Designing a nanobody against a Paenibacillus HPr domain-containing protein

The surface this nanobody covered on its target, an HPr domain-containing protein from Paenibacillus, was made of two helical stretches and their neighboring loops. One stretch mixed small alanines and serines with positively charged arginines, while the other displayed a hydrophobic leucine and methionine.

Target sequence: MERLTIAVHVPLGFHARPVSRWVSLAQTFQSHITVTFRDKTVDGKSALGLMALAVPGGAELEVCASGPDEQEALAALAGLASRSFST

Starting nanobody: EVQLLESGGGEVQPGGSLRLSCAASGFENGFFLESWYRQAPGKQREWVSTIVRKEGEVYAESVKGRFTISRDNAKNTLYLQMSSLRAEDTAVYYCARFRSPDYSINPNHGFEVWGQGTLVTVKP

The predicted pose of the binder on its target:
Amino acid sequence: MERLTIAVHVPLGFHARPVSRWVSLAQTFQSHITVTFRDKTVDGKSALGLMALAVPGGAELEVCASGPDEQEALAALAGLASRSFST
Amino acid sequence: EVQLLESGGGEVQPGGSLRLSCAASGFENGFFLESWYRQAPGKQREWVSTIVRKEGEVYAESVKGRFTISRDNAKNTLYLQMSSLRAEDTAVYYCARFRSPDYSINPNHGFEVWGQGTLVTVKP
Repeated sequence: MERLTIAVHVPLGFHARPVSRWVSLAQTFQSHITVTFRDKTVDGKSALGLMALAVPGGAELEVCASGPDEQEALAALAGLASRSFST
Repeated sequence: EVQLLESGGGEVQPGGSLRLSCAASGFENGFFLESWYRQAPGKQREWVSTIVRKEGEVYAESVKGRFTISRDNAKNTLYLQMSSLRAEDTAVYYCARFRSPDYSINPNHGFEVWGQGTLVTVKP
């Protein structure tokens, strides 16, 4: 298991566009991924779950990955976030 | 490509109801999230509700129990049924549609589109 804190540097927050890109990327990994914000933990591959967290811009997420590609998964998700969820 | 056009905004008294529509022109396949956002004068745009095909709906806490998001697949139209309206619901309402890329085909095939907005004013 590996964990990382990821900042959401998107003015609208973790809204549908960044969530959509996150889920698409997360689903390419075998590892189980969870995202925690303000004591709520959701499946990191669930679009509805992530939207329900209602994460504002500038907030931080705790991301855990557990599985054979856990380090690659966290690195990829951190990279996506560092690009403000852009291509 | 897909274009979105909102309608149904207007003036309403507190406690009243309105139904917003978001007609999509064009056709697309794949997974997407359909959402409503709103922006009150002088404030940042905020998320209102999202519907995810085959999964369900989720609402911002401030509108839960008062607003209902739905879609009509035959008309390719997204709706927001608003009831028990309050002054703080006054805003320009935007619909948006997001498609996830399919990494097995083309990781850059995602897109984001927004409507132009429709004004809802709740007045005494």

All structures were modeled, so every effect on binding described here is a prediction rather than a measurement. Residues are numbered sequentially along each chain, not by an antibody scheme, and belong to the nanobody unless identified as the target's. Each round mutated the running best, initially the starting design, and was compared with it.

Round 1 combined E55W in CDR2, the second binding loop, with Y103F in CDR3. Glu55 had rested against the target's Leu48, and Tyr103 against its Ser24 and Leu25. The pair was predicted to weaken binding. No reliable bound arrangement emerged, so the cost could have come from trading a carboxylate for a bulky ring, from removing the tyrosine hydroxyl, or from both.

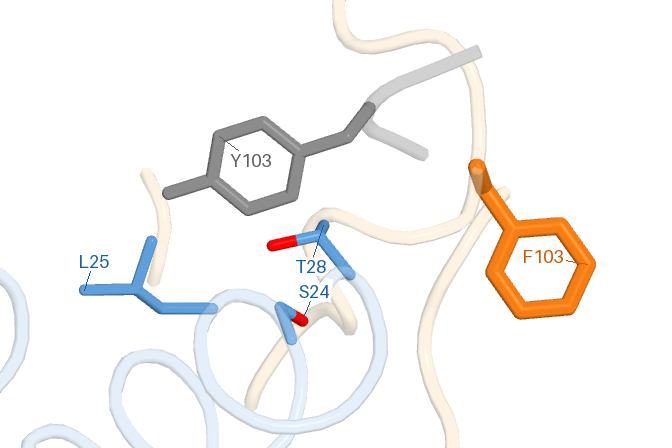
Y103F near the target's Ser24, Leu25 and Thr28, with the old side chain gray, the new one orange and target residues blue. Dashes in these pictures mark polar contacts in a single prediction; the discussion ignores those that don't recur across predictions.

Round 2 made F31M in CDR1 and P101H in CDR3. Phe31 had grazed the target's Ala47, while Pro101 lay against the target's Ser24 and made a backbone hydrogen bond to it. Computed binding was about unchanged, and the pair was not kept. Neither new residue held a steady contact, and Tyr37 and Ser100 lost hydrogen bonds. New packing by Phe32, Trp47 and Phe98 may have compensated.

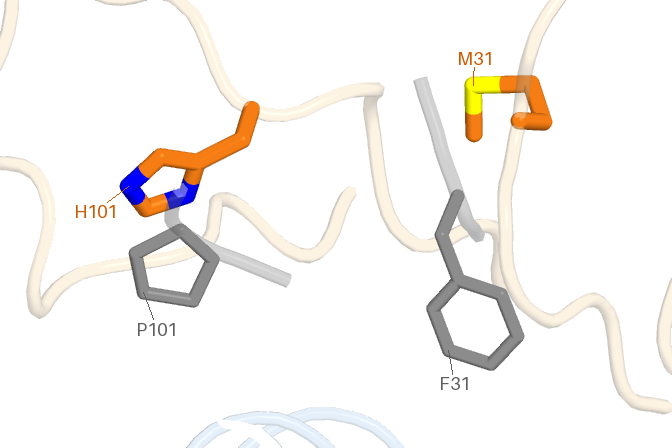
P101H and F31M, with no target residue near enough to be drawn.

Round 3 changed CDR3 with S100M and E112Y. Ser100 had hydrogen-bonded to the target's Ser24 and Ser20 backbone, and Glu112 had formed a salt bridge with its Arg17. Computed binding went down sharply. The complex could not be modeled with confidence, but losing both a small hydrogen-bonding side chain and a negative charge beside an arginine was a plausible cause.

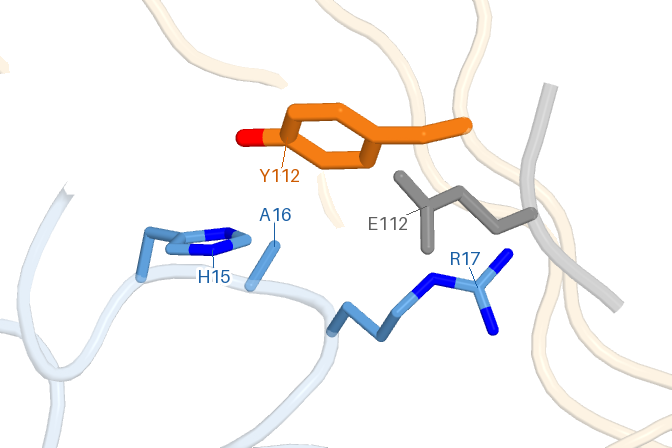
E112Y beside the target's His15, Ala16 and Arg17.

Round 4 paired E34M in CDR1 with V52L in CDR2. Glu34 had no consistent target contact, whereas Val52 touched the target's Leu48. The calculation strongly disfavored the pair and gave no dependable placement. The longer leucine may have crowded the target, or Glu34 may have mattered to the nanobody's own shape.

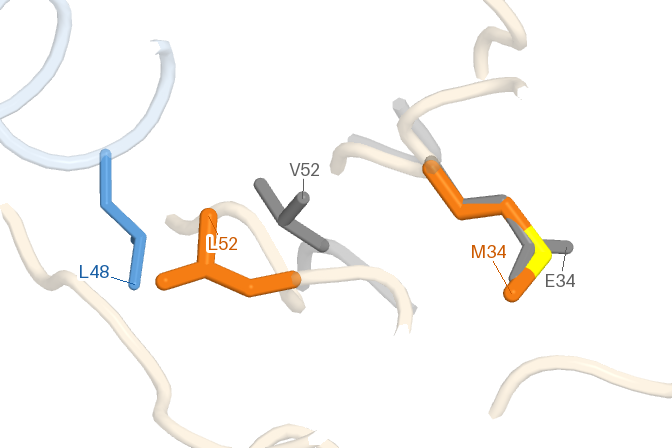
V52L and E34M with the target's Leu48.

Round 5 tried T50Y and E112R. Thr50, in CDR2, had sat against the target's Met51, and Glu112 was paired with its Arg17. These mutations were predicted to weaken binding greatly, and the new contacts were unresolved. Arginine facing arginine would be expected to repel, and tyrosine may have been too large for the space threonine occupied.

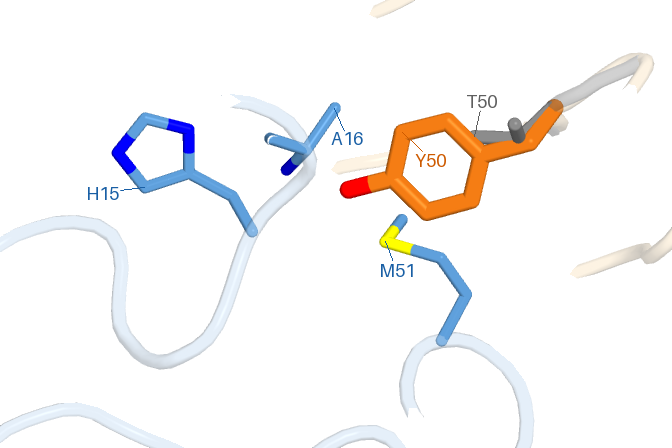
T50Y near the target's His15, Ala16 and Met51.

Round 6 introduced F98I and N108L in CDR3. Phe98 had covered the target's Ala16 and Arg17, and Asn108 touched its Thr87. Computed binding stayed about level, so the starting design remained the running best. Ile98 kept both partners, suggesting that an aromatic ring was unnecessary there, while Leu108 only brushed the target's Arg21 and Thr87. Glu112 gained a hydrogen bond to the target's Arg17 backbone, perhaps offsetting those lost by Tyr37 and Ser100.

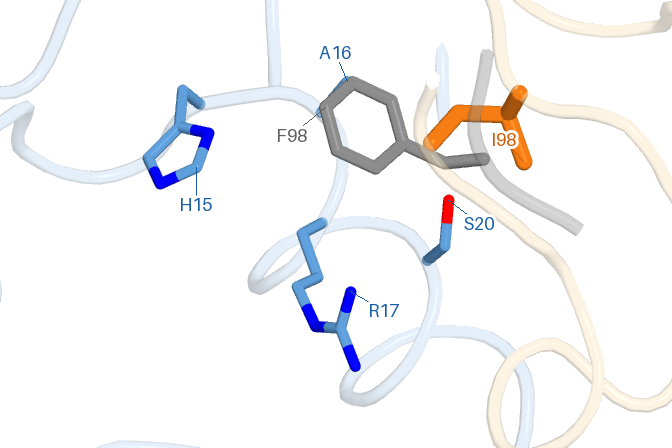
F98I with the target's His15, Ala16, Arg17 and Ser20.

Round 7 combined V52N and F98Q, replacing the valine on the target's Leu48 and the phenylalanine on its Ala16 and Arg17. The pair was predicted to strengthen binding and became the running best. Both amides kept those contacts, and Gln98 also reached the target's Ser20. Glu55 gained a hydrogen bond to the target's Ser46, and Trp47 and Thr50 gained packing on its Ala52 and Leu48, respectively, although Tyr37 and Ser100 lost hydrogen bonds. The nanobody may have settled more snugly against the hydrophobic helix, but neither mutation could be credited alone.

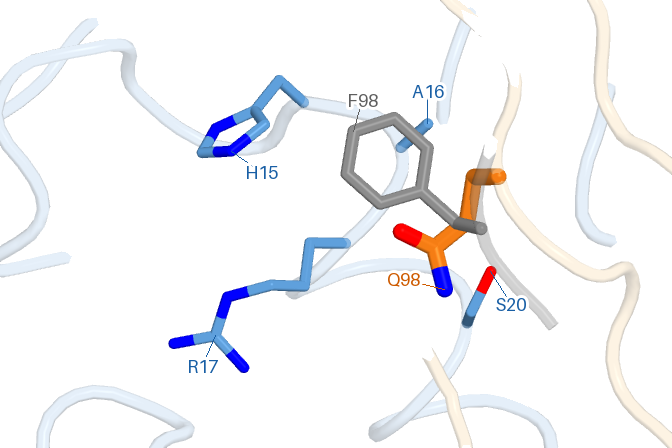
F98Q with the target's His15, Ala16, Arg17 and Ser20.

Round 8 added L33V in CDR1 and P107F in CDR3 to that design. Leu33 had leaned on the target's Ala16, and Pro107 lightly touched its Arg21. Computed binding went down steeply, with no trustworthy model of the complex. Shortening the leucine may have loosened packing, or exchanging a rigid proline for a large ring may have disturbed the loop.

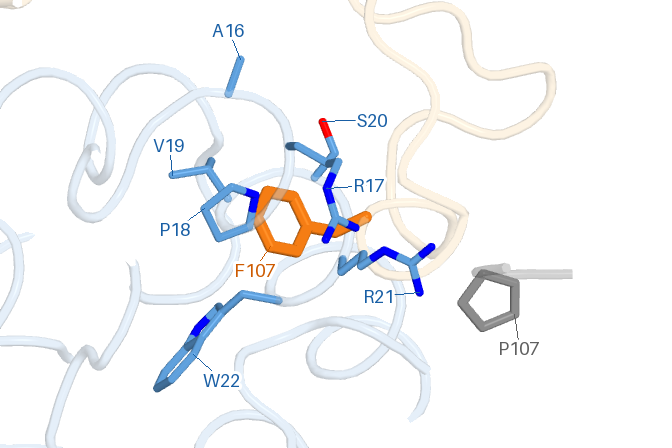
P107F alongside the target's residues Ala16 through Trp22.

Round 9 made E55I and Q98F. Glu55 now hydrogen-bonded to the target's Ser46 and the backbone of its Ala47 and Leu48, while Gln98 contacted its Ala16, Arg17 and Ser20. The pair was strongly disfavored by the calculation, and its binding geometry was uncertain. Because the starting design had accommodated Phe98, suspicion fell more on Ile55, whose side chain cannot form hydrogen bonds.

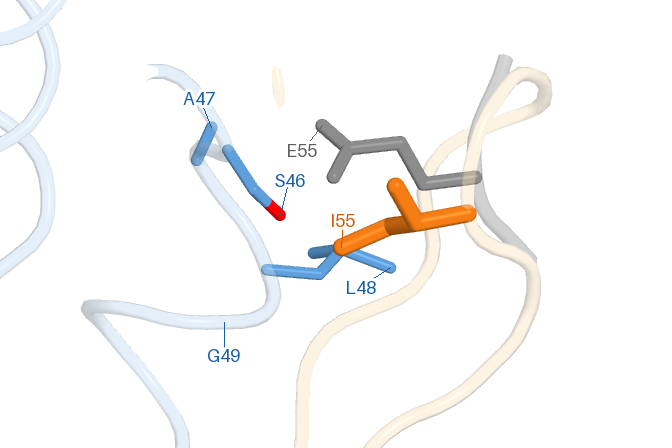
E55I near the target's Ser46, Ala47, Leu48 and Gly49.

Round 10 tested L33N and P101S, at residues that had packed against the target's Ala16 and Ser20, respectively. Binding was predicted to weaken greatly. There were no reliable contacts to explain this, though asparagine may have suited a nonpolar contact poorly, and serine may have made CDR3 more flexible.

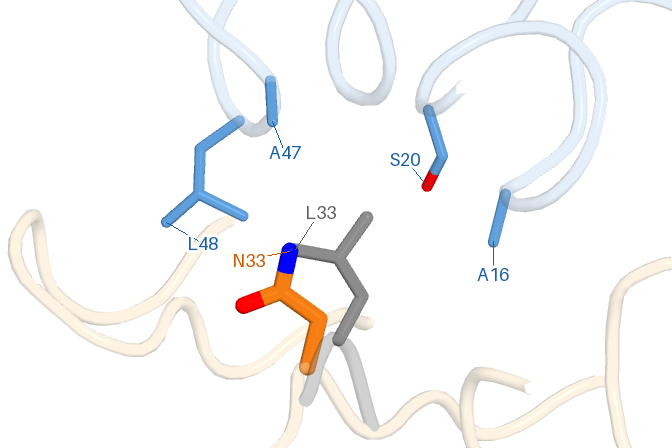
L33N among the target's Ala16, Ser20, Ala47 and Leu48.

Round 11 paired E55G with P107N. Glu55 had held the target's Ser46 to Leu48 segment, and Pro107 had skimmed its Arg21. Computed binding fell a long way, and no convincing complex formed. A carboxylate suits the exposed backbone NH groups at the start of a helix, so glycine probably removed a useful anchor, although losing the proline could also have contributed.

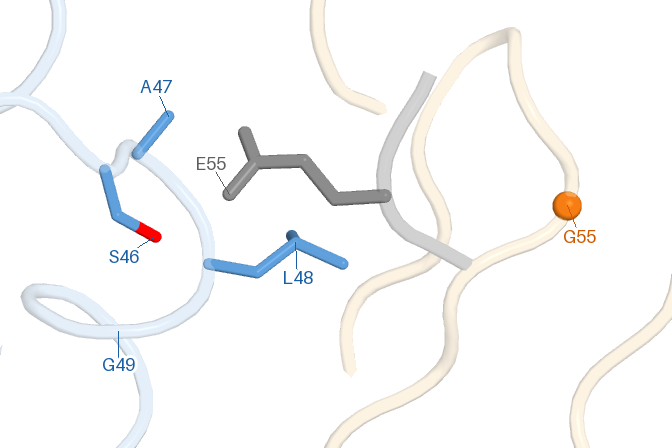
E55G beside the target's Ser46 through Gly49.

Round 12 brought E55F and Q98V, changing the glutamate bonded to the target's Ser46 and the glutamine lying across its Ala16, Arg17 and Ser20. The calculation heavily disfavored them and could not place the nanobody securely. Phenylalanine's bulk was probably no substitute for hydrogen bonds, while the effect of the short, branched valine could not be separated.

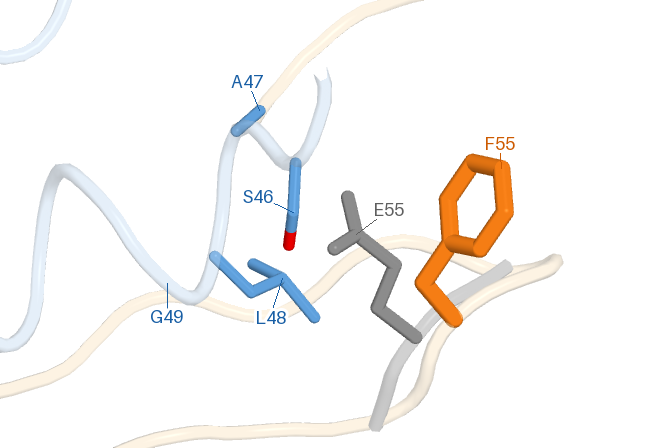
E55F with the target's Ser46, Ala47, Leu48 and Gly49.

Round 13 combined E55G and E112I. Glu55 had bonded to the target around Ser46, and Glu112, in this running best, to the target's His15. The mutations were predicted to weaken binding severely. The bound arrangement was unclear, but removing both carboxylates likely cost polar attachments on two parts of the site.

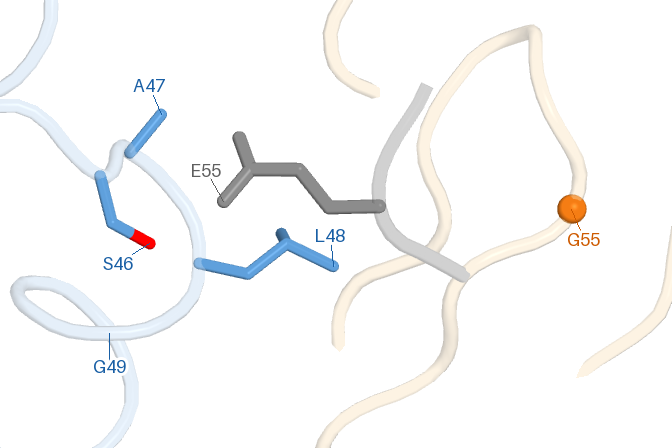
E55G near the target's segment from Ser46 to Gly49.

Round 14 made T50A and Q98L. Thr50 had touched the target's Leu48 and Met51, and Gln98 its Ala16, Arg17 and Ser20. Computed binding went up, and both mutations joined Asn52 in the running best. Ala50 retained the target's Met51, and Leu98 its Ala16 and Arg17. Glu112 gained packing on the target's Ala16 and a hydrogen bond to its Arg17 backbone, while Tyr37 and Pro101 lost packing contacts. Leucine may have suited the alanine and the arginine's hydrocarbon stem, and a smaller residue at 50 may have eased the fit, but their shares were unknown.

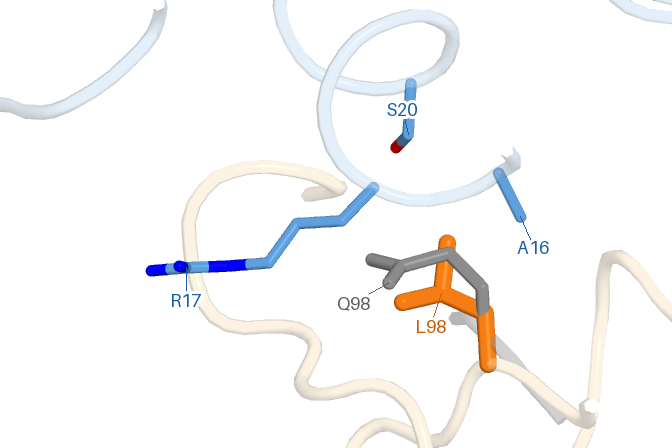
Q98L with the target's Ala16, Arg17 and Ser20.

Round 15 tried S35V in CDR1 with N108Q. Ser35 had only just reached the target's Met51, and the Asn108 backbone had hydrogen-bonded to its Arg21. The pair was strongly disfavored by the calculation. Val35 packed against the target's Met51, but Ala50 lost that contact, Trp47 lost the target's Ala54, and Gln108 had no steady partner. Glu112 exchanged its hydrogen bond to the target's His15 for a salt bridge with its Arg17, and Tyr37 gained contacts. The attractive-looking additions apparently did not repay what was lost.

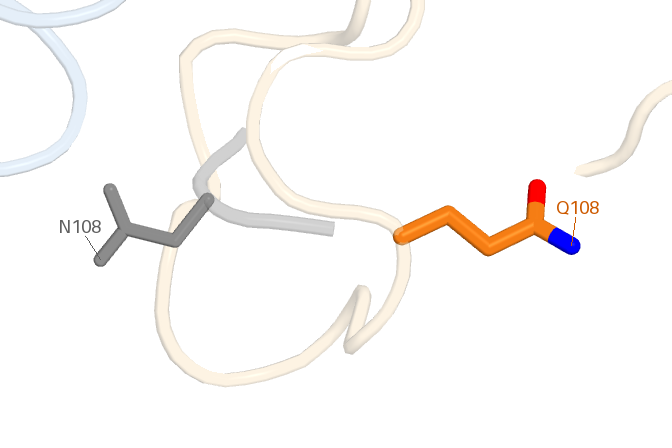
N108Q, with no target residue within drawing distance.

Round 16 introduced E55R and E112A. Glu55 had engaged the target's Ser46 to Leu48, and Glu112 its His15 to Arg17. Computed binding went down sharply, leaving no credible arrangement to inspect. Neither new side chain could accept hydrogen bonds as glutamate does, which was a likely reason.

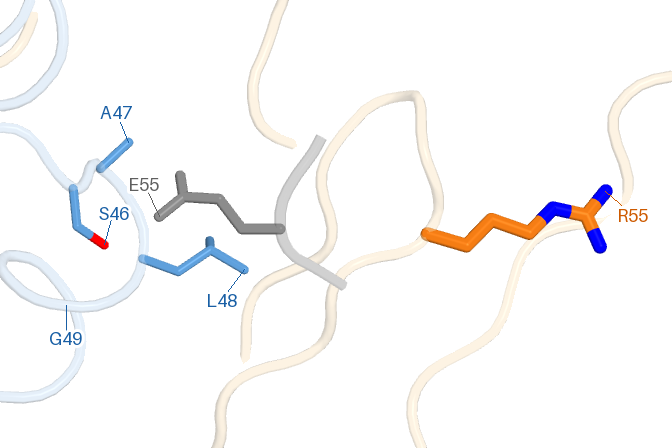
E55R beside the target's Ser46 through Gly49.

Round 17 combined L33V and E55G, altering the leucine on the target's Ala16 and the glutamate at its Ser46 to Leu48. A large weakening of binding was predicted. Val33 still touched the target's Ala16 and added its Met51, but Gly55 made no lasting contact and Leu98 lost the target's Arg17. Extra packing by Phe32, Tyr37 and Arg45 did not make up the difference, which again suggested that the hydrogen bonds of Glu55 mattered.

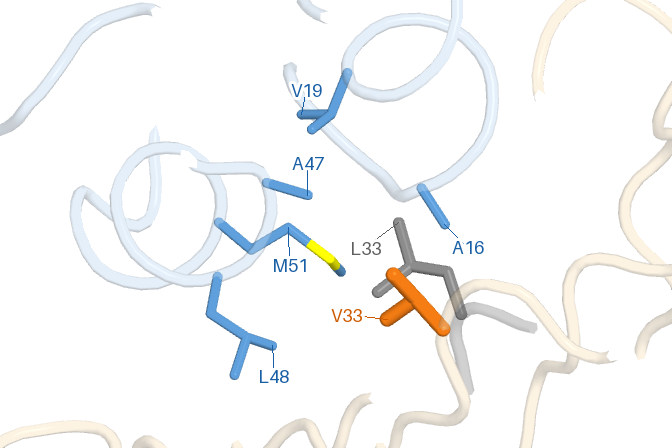
L33V among the target's Ala16, Val19, Ala47, Leu48 and Met51.

Round 18 tested N52P and N108I. Asn52 had rested on the target's Leu48, and Asn108 had bonded through its backbone to the target's Arg21. The calculation disfavored the pair by a wide margin, without settling on a complex. Proline and branched isoleucine both restrict the backbone more than asparagine does, so either loop may have been distorted.

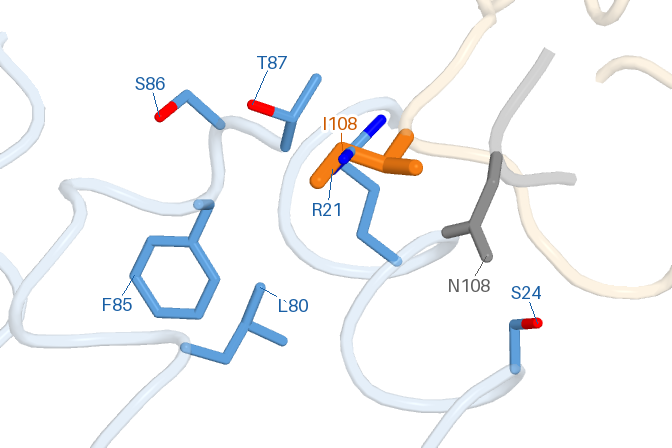
N108I near the target's Arg21, Ser24, Phe85 and Thr87.

Round 19 paired V58W in CDR2 with L98M. Val58 had fitted against the target's Leu48 and Ala52, and Leu98 against its Ala16 and Arg17. Computed binding dropped greatly, and the new contacts could not be established. Crowding by tryptophan seemed the likelier cause, although the more flexible methionine could not be cleared.

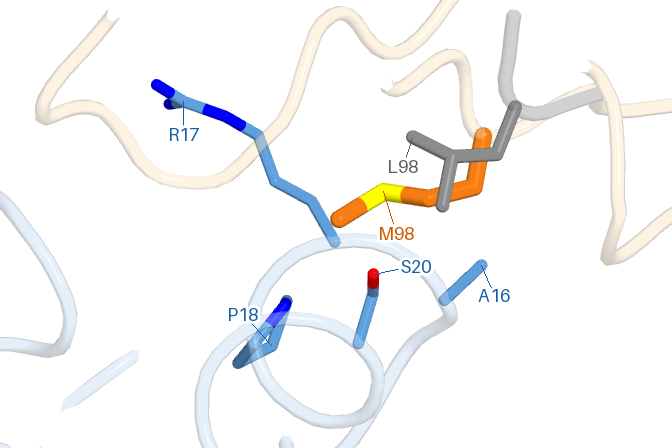
L98M with the target's Ala16, Arg17, Pro18 and Ser20.

The best design overall came from round 14 and differed from the start by T50A, V52N and F98L. It was predicted to bind far better than the starting nanobody, with moderate confidence in its modeled interface.

Final nanobody: EVQLLESGGGEVQPGGSLRLSCAASGFENGFFLESWYRQAPGKQREWVSAINRKEGEVYAESVKGRFTISRDNAKNTLYLQMSSLRAEDTAVYYCARLRSPDYSINPNHGFEVWGQGTLVTVKP

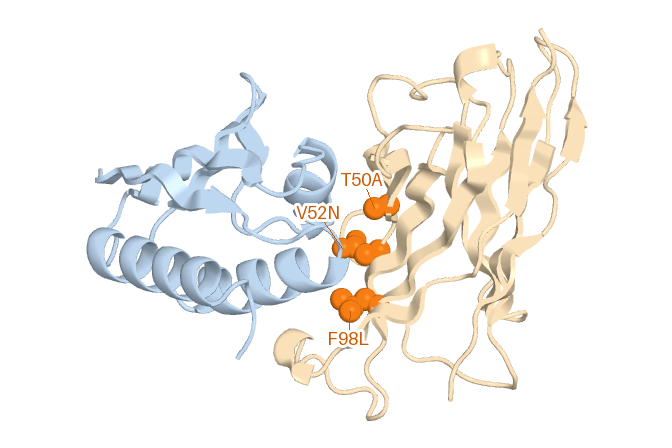
The whole final complex, with the target pale blue, the nanobody pale orange and side chains that differ from the start as orange spheres.

For this target, the predictions favored compact packing together with two hydrogen-bonding glutamates. Glu55 met the target's Ser46 and the backbone of its Ala47 and Leu48, while Glu112 met its His15 and Arg17 backbone. Aromatic Trp47 and the smaller Ala50, Asn52 and Val58 covered the target's patch of Leu48, Met51, Ala52 and Ala54. Leu33 and Leu98 lay on the target's Ala16, although position 98 also accommodated phenylalanine, isoleucine and glutamine. Trp114 covered the target's Leu12, and the backbones of Pro107 and Asn108 bonded to its Ser20 and Arg21.

Because mutations always came in pairs, advice about any one position remains an inference. The predictions favored keeping both glutamates and Leu33, avoiding large rings at 50 and 58, and preserving the loop shape around 107 and 108. They did not favor trading the glutamates' hydrogen bonds for extra hydrophobic contact.